Substitutions in a minibinder against a Pseudomonas MarR regulator

The target is a DNA-binding transcriptional regulator of the MarR family from Pseudomonas.

Target sequence: MLDLKNPTTQQAAMEAFFFGYQAFTAKADEMLERRGLSRVHQRIVFFIARYPGLSVKELLTALGVSKQALNIPLRQLMEMYLVNSVASQTDKRKRLLELTEDGAHFEQSLRREQVKLLQRVFAEAGEAAVDGWLAVNKALGENR

Starting sequence of the 89-residue minibinder: GKRRPLAEYAYEFADKLEEEGQPDIADSIYMFIEIYLVDDEEYDNVDVDDLRDELEDIFKFSGLSEEEQKKVINEFLDFIREMIAKDEQ

Here is the predicted structure of the unmutated complex.
């Protein structure tokens, strides 16, 4: 039984969190790097895939980044024909975001690699460990 | 008169480009508006010349040549200055 107050247990948790995140992102990062892209590009296509017709303001809020930090990556994805901007049906001046077919395939390929890792690790760790991991991470998120 | 919100002038420029058969360039201006100007009071009174870097970032990925990018950015800024001057008369 681990002693939760033991500094060695806390240090092990910190290491596990760090290396776990590195493993979780490693394959997707490699795929992004081959296209000259970074994690912000993955996050952009993720949110647009999840919320087709997302406005730029809604995307900024979801990402939690500055306008300057969004501008270049978003325009790169549009230039690469992975993201489209389309006029809103209710306001032709307003631009909404959607993935192209290629953009959707790209987003799916990145997400699939992360899901494959989670499926393997969750199967090894078991339901109780996954429930604990979710509870701990939810609690961490509430302390932001 | 009084200067209008910057977005209004930018919309007028983009609408004109669309009417003139340049919808791809207009879309770049609409995206500039969506990223920088919508719901941002900070930009309502900004010095228009300070927008050049943001506009350059917008048009860098427009598919236009560097010469065409510079021309469009200068035309946009000139238009905005002219419209502000008319409103302030």
């Amino acid at each position: 039984m681990l002693d939760l107050k033991n500094p060695t247990t806390q240090q092990a948790a910190m290491e596990a969190f760090f290396f776990g995140y590195q493993a979780f992102t490693a394959k997707a990062d490699e795929m992004l790097e081959r296209r000259g892209l970074s994690r912000v590009h993955q996050r952009i296509v993720f949110f647009i895939a999840r919320y087709p017709g997302l406005s730029v303001k809604e995307l900024l809020t979801a990402l939690g980044v500055s306008k300057q930090a969004l501008n270049i990556p978003l325009r790169q994805l549009m230039e690469m024909y992975l993201v489209n901007s389309v006029a809103s049906q209710t306001d032709k001046r307003k631009r909404l975001l959607e993935l192209t077919e290629d953009g959707a395939h790209f987003e799916q390929s990145l997400r699939r690699e992360q899901v494959k890792l989670l499926q393997r690790v969750f199967a090894e760790a078991g339901e109780a460990a996954v429930d604990g991991w979710l509870a701990v991470n939810k609690a961490l998120g509430e302390n932001r | 008169g009084k200067r209008r919100p910057l977005a209004e002038y930018a919309y007028e420029f983009a609408d004109k480009l669309e009417e003139e058969g340049q919808p791809d360039i207009a879309d770049s201006i609409y995206m500039f508006i969506e990223i920088y100007l919508v719901d941002d009071e900070e930009y309502d009174n900004v010095d228009v010349d300070d927008l050049r870097d943001e506009l350059e970032d917008i048009f860098k990925f427009s598919g236009l040549s560097e010469e065409e990018q510079k021309k469009v950015i200068n035309e946009f800024l000139d238009f905005i200055r002219e419209m502000i001057a008319k409103d302030e008369q």

The site spans a helical surface of the target, including Val56, Lys67, Asn71, Arg75 and Met78, and a neighbouring loop and strand bearing Arg93, Lys94 and Arg95. All structures and effects on binding described here are computed predictions, not measurements. Each mutant is compared with the parent sequence, the best design so far.

1. Binder Glu18 grazes target Arg95, Glu34 rests on target Val56, Lys94 and Arg95 and hydrogen-bonds to the Arg95 backbone, and Asp40 salt-bridges target Lys67. Do Glu18 to Trp, Glu34 to Leu and Asp40 to Glu make a tighter or looser binder? Much looser, by prediction. No reliable complex emerges, so the cause is uncertain, though leucine's side chain cannot hydrogen-bond.

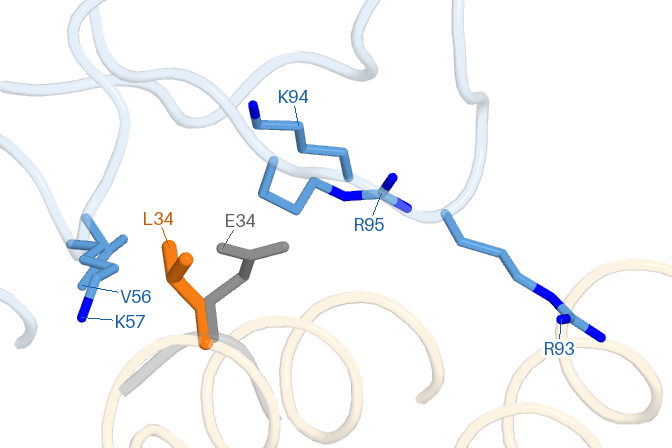
Glu34 to Leu, overlaid on the parent pose near target Val56 and Arg95, with the old side chain gray, the new orange and target residues blue. Each close-up shows one of several predicted models, with close polar atoms joined by dashes; the text follows the consensus of the predictions, so the two can differ.

2. Binder Tyr11 and Tyr30 lie against target Arg93, while Tyr30 and Glu34 meet target Arg95. With Tyr11 to Glu, Tyr30 to Lys and Glu34 to Arg, does the mutant hold on as well? No, its predicted hold is far weaker. It cannot be placed confidently, perhaps because the target's basic loop repels the new positive charges.

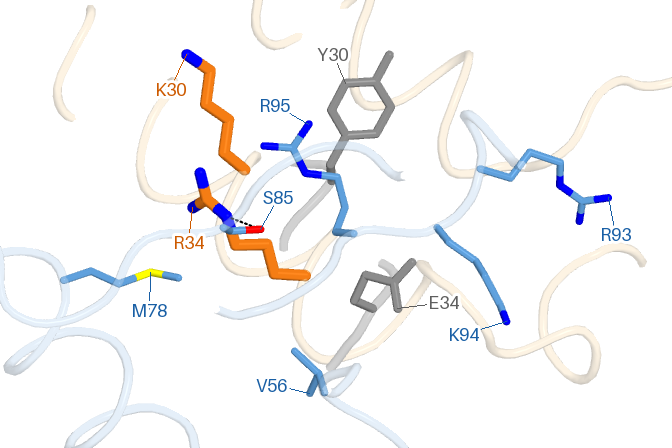
Glu34 to Arg and Tyr30 to Lys near target Arg93, Lys94 and Arg95.

3. Binder Tyr36 touches target Lys67, Gln68 and Asn71, and Ile58 touches target Asn71 and Arg75. What is the verdict on Tyr36 to Phe with Ile58 to Val? Neutral, as computed, so the parent sequence stays. The hydrogen bond to target Asn71 and the isoleucine's packing disappear, but both positions keep their backbone hydrogen bonds, which may matter more.

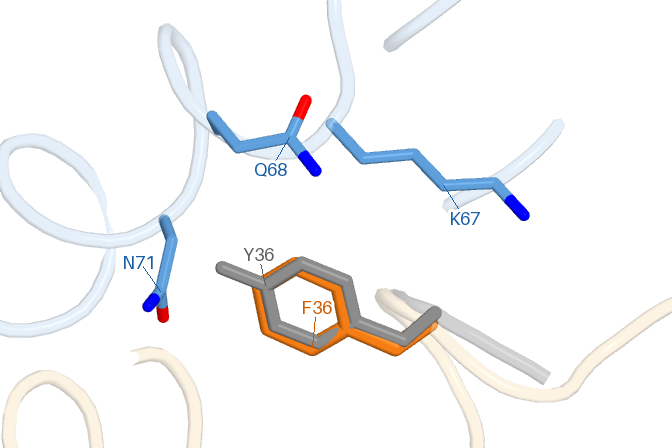
Tyr36 to Phe beside target Lys67, Gln68 and Asn71.

4. Binder Ile35 sits against target Val56, Lys67 and Asn71, Asp39 brushes target Lys57, and Phe61 covers target Ile72, Arg75, Gln76 and Glu79. Is combining Ile35 to Thr, Asp39 to Trp and Phe61 to Tyr favourable or unfavourable? It is predicted to be strongly unfavourable. Added polarity at 35 and 61 could spoil packing, but there is no dependable structure to check.

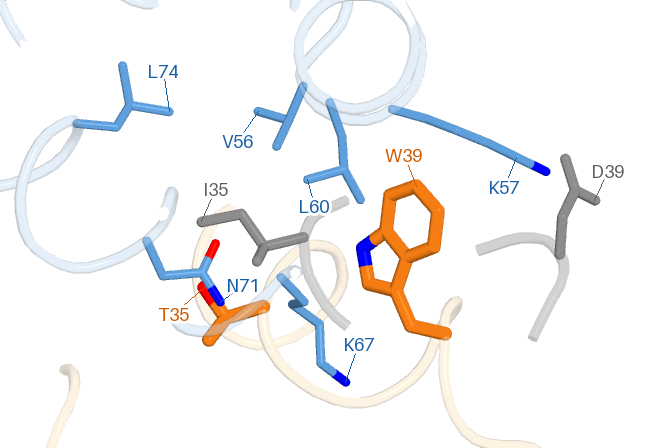
Ile35 to Thr and Asp39 to Trp near target Val56, Lys57, Lys67 and Asn71.

5. Does Ile35 to Phe alone, at that same second-helix contact with target Val56, Lys67 and Asn71, compromise binding? Yes, modelled binding weakens. The ring also reaches target Leu70 and Leu74, but binder Tyr36 loses packing against target Gln68 and Asn71, and Ser28 loses its hydrogen bond to target Arg75. The extra bulk probably shifts the helix.

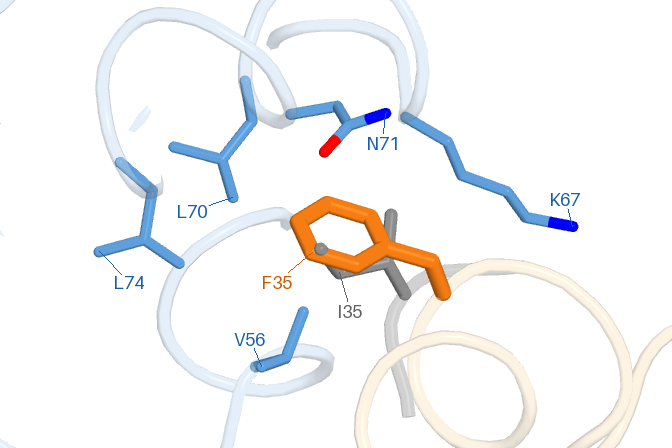
Ile35 to Phe among target Val56, Leu70, Asn71 and Leu74.

6. In the binder's second helix, Asp27 salt-bridges target Arg95 and Tyr36 hydrogen-bonds to target Asn71. Is binding tighter or looser with Asp27 to Glu and Tyr36 to Phe? Tighter, by prediction, and this becomes the parent sequence. Glu27 keeps the bridge, lies along target Arg95 and hydrogen-bonds to target Ser85, while binder Glu18 also pairs with that arginine. These gains may outweigh the lost hydroxyl, though neither substitution is tested alone.

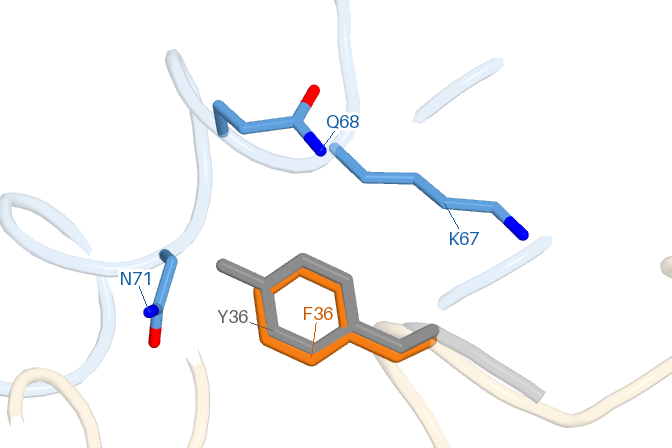
Tyr36 to Phe with target Lys67, Gln68 and Asn71.

7. Binder Ser28 hydrogen-bonds to target Arg75, Tyr30 leans on target Arg93 and Arg95, and Phe36 on target Lys67 and Asn71. After Ser28 to Glu, Tyr30 to Phe and Phe36 to Glu, is the hold as good? No, the computed hold is weaker. Glu28 salt-bridges target Arg75 and Phe30 keeps its partners, but Glu36 retains only a backbone hydrogen bond. Losing that ring plausibly costs more than the charge pair returns.

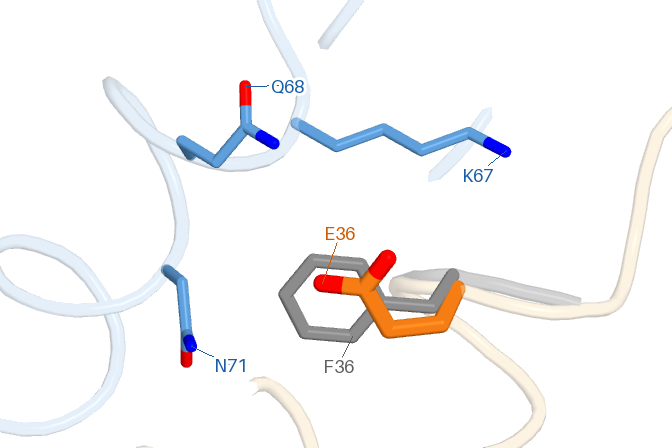
Phe36 to Glu beside target Lys67, Gln68 and Asn71.

8. In a binder loop, Asp39 skims target Lys57 and Asp40 pairs with target Lys67. What is the verdict on Asp39 to Tyr with Asp40 to Glu? Highly detrimental, as modelled. No trustworthy pose results, so contacts cannot explain the loss.

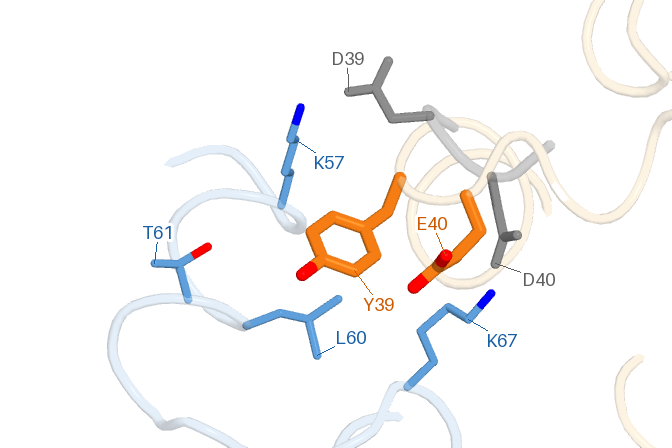
Asp39 to Tyr and Asp40 to Glu near target Lys57 and Lys67.

9. Binder Val46 lies in a loop with no lasting target contact. Is Val46 to Ser favourable or unfavourable? Neither; it looks neutral in the prediction and is not kept. Binder Glu42 gains a salt bridge to target Lys67, but Ser46 stays off the interface, which probably explains the indifference.

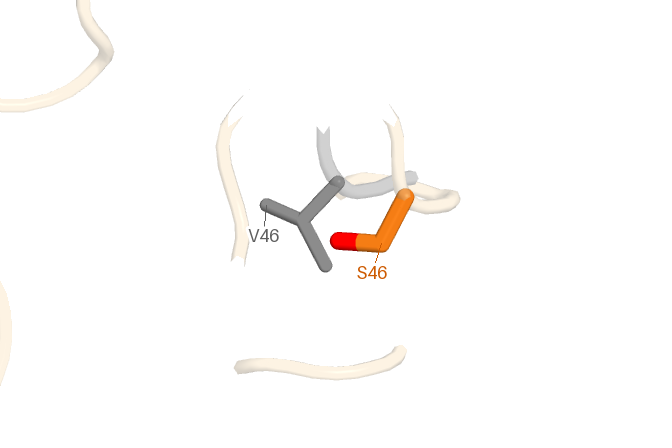
Val46 to Ser, with no target residue near enough to draw.

10. Ile58, in the binder's third helix, presses against target Arg75 and hydrogen-bonds to it through its own backbone. Does Ile58 to Ser compromise binding? No, it is a large predicted improvement and gives the new parent sequence. Ser58 keeps the backbone bond and adds a hydrogen bond to target Asn71, while binder Ser28 now engages target Arg75 through its backbone. A small hydroxyl group seems to suit this polar spot better than a hydrocarbon.

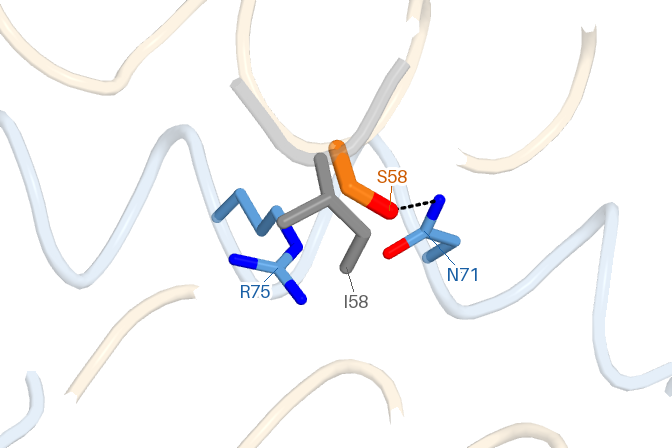
Ile58 to Ser beside target Asn71 and Arg75.

11. Binder Glu27 bonds with target Ser85 and Arg95, and Asp57 touches target Ile72. Do Glu27 to Ile and Asp57 to Tyr tighten or loosen binding? They loosen it greatly, as computed. Tyr57 still meets target Ile72, but Ile27 makes little contact, and binder Glu34 loses its bond to the target Arg95 backbone. Removing the acid at 27 is the likelier cause.

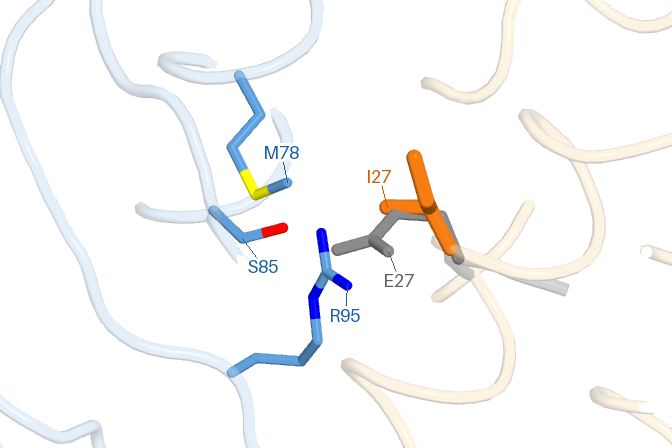
Glu27 to Ile near target Met78, Ser85 and Arg95.

12. Binder Met31 nestles against target Met78, Ser85 and Arg95, while Ser58 bonds to target Asn71 and Arg75. Does a mutant with Met31 to Trp and Ser58 to Met hold on as well? No, far less well, by prediction. Trp31 additionally reaches target Val56 and Arg75, but Met58 loses the serine's hydrogen bonds and binder Glu27 loses its bond to target Ser85. Both replacements may be too large.

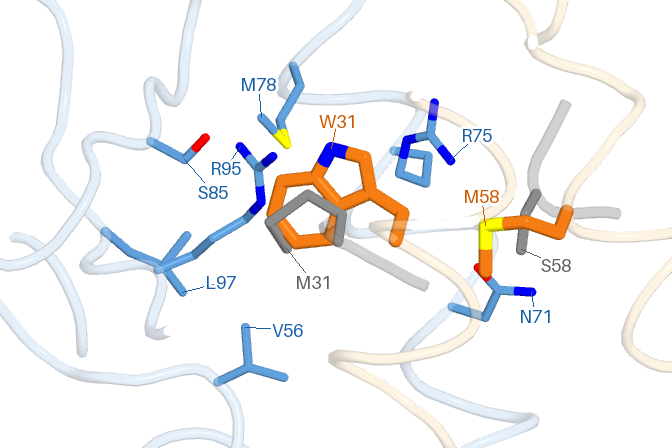
Met31 to Trp and Ser58 to Met among target Asn71, Arg75, Met78 and Ser85.

13. Binder Glu27 and Met31 both meet target Ser85 and Arg95, whereas Asp53 has no stable target partner. What is the verdict on Glu27 to Asp, Met31 to Ile and Asp53 to Gly? Beneficial, as modelled, and all three enter the parent sequence. Asp27 keeps the hydrogen bond and salt bridge, Ile31 fits against target Val56, Arg75, Met78 and Arg95, and Gly53 stays clear. Binder Glu18 regains its bridge to target Arg95, and Glu54 bonds to target Gln68. Compact isoleucine may seat the helix better, but its share cannot be separated.

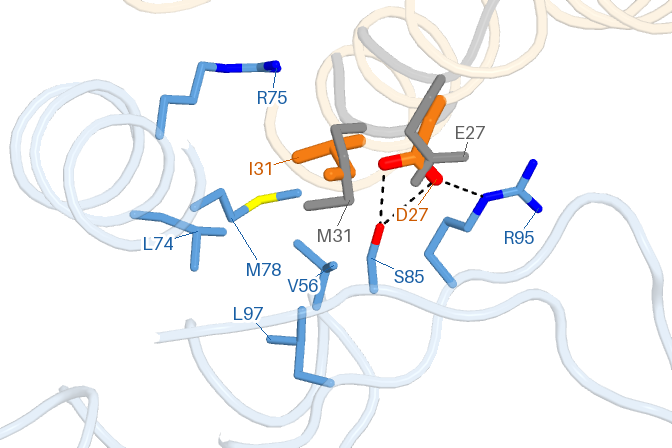
Met31 to Ile and Glu27 to Asp among target Val56, Met78, Ser85 and Arg95.

14. Binder Ile31 and Glu34 both contact target Val56 and Arg95. Do Ile31 to Phe and Glu34 to Asp compromise binding? Yes, severely, according to the prediction. Phe31 reaches target Leu74 and Asp34 keeps the bond to the target backbone, but binder Glu18, Asp27 and Ser28 lose their respective links to target Arg95, Ser85 and Arg75, although Ser28 forms a replacement. The ring may wedge the surfaces apart.

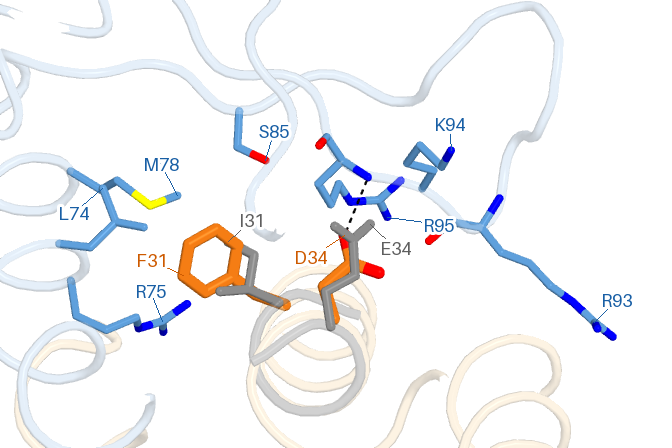
Ile31 to Phe and Glu34 to Asp near target Leu74, Met78 and Arg95.

15. Binder Tyr30 lies on target Arg93 and Arg95, Ile31 fills the patch around target Val56 and Met78, and Gly63 grazes target Glu79. Are Tyr30 to Phe, Ile31 to Met and Gly63 to Gln together favourable or unfavourable? Unfavourable, as computed. Phe30 keeps its partners and Gln63 remains peripheral, but Met31 lacks the contacts with target Val56 and Arg75, and binder Glu18 loses its salt bridge. This hints that isoleucine fits better.

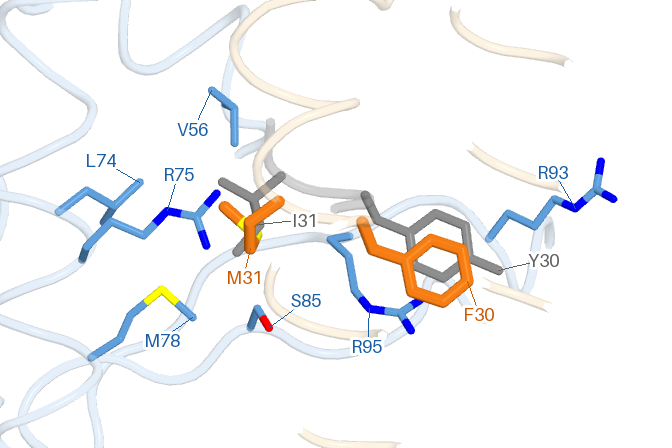
Ile31 to Met and Tyr30 to Phe near target Val56, Met78, Arg93 and Arg95.

16. Binder Tyr11 rests on target Arg93, and Phe61 spans target Ile72, Arg75, Gln76 and Glu79. Do Tyr11 to Lys and Phe61 to Asn give a tighter or looser binder? A much looser one is predicted. Lys11 still touches target Arg93, while Asn61 reaches only target Gln76. Lost aromatic coverage and adjacent positive charges could both contribute.

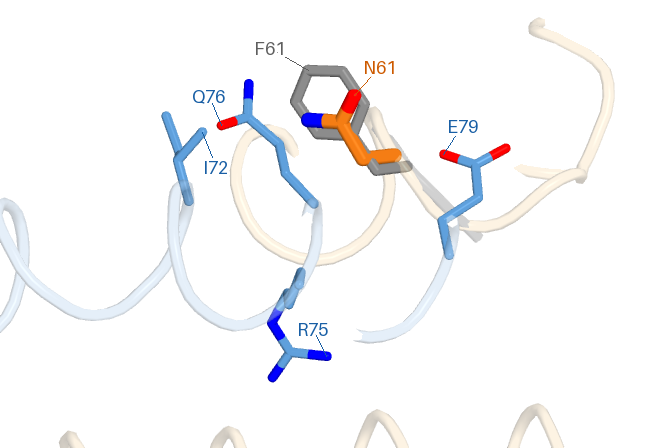
Phe61 to Asn beside target Ile72, Arg75, Gln76 and Glu79.

The best design is mutant 13, predicted to bind far better than the start, with a confidently modelled interface. It carries Met31 to Ile, Tyr36 to Phe, Asp53 to Gly and Ile58 to Ser, with position 27 back at Asp.

Final sequence: GKRRPLAEYAYEFADKLEEEGQPDIADSIYIFIEIFLVDDEEYDNVDVDDLRGELEDSFKFSGLSEEEQKKVINEFLDFIREMIAKDEQ

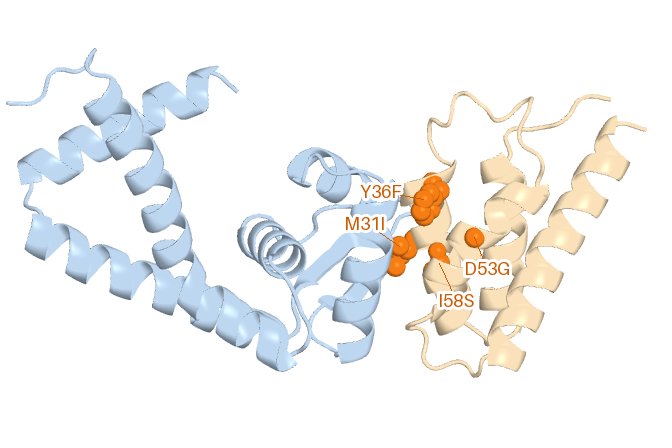
The final complex, with the target pale blue, the binder pale orange and side chains that differ from the start as orange spheres.

The predictions favour a binder whose second helix lays medium-sized hydrophobic side chains, Ile31 and Ile35, around target Val56. They favour acids at binder positions 18, 27 and 34 around target Arg95, with either Asp or Glu serving at 27. Aromatic rings appear useful at binder 11 and 30 against target Arg93, at 36 against target Lys67 and Asn71, and at 61 along the target helix from Ile72 to Glu79. The clearest single preference is for small, polar serine at binder 58, facing target Asn71.

The predictions disfavour bulky rings at binder 31 and 35, even when they add contacts. They also weigh against positive charges facing the target's basic loop, losing the acid at 27 or the rings at 36 and 61, and altering binder Asp39 and Asp40. Apart from the preferences at 35 and 58, these lessons rest on combined substitutions and are less certain.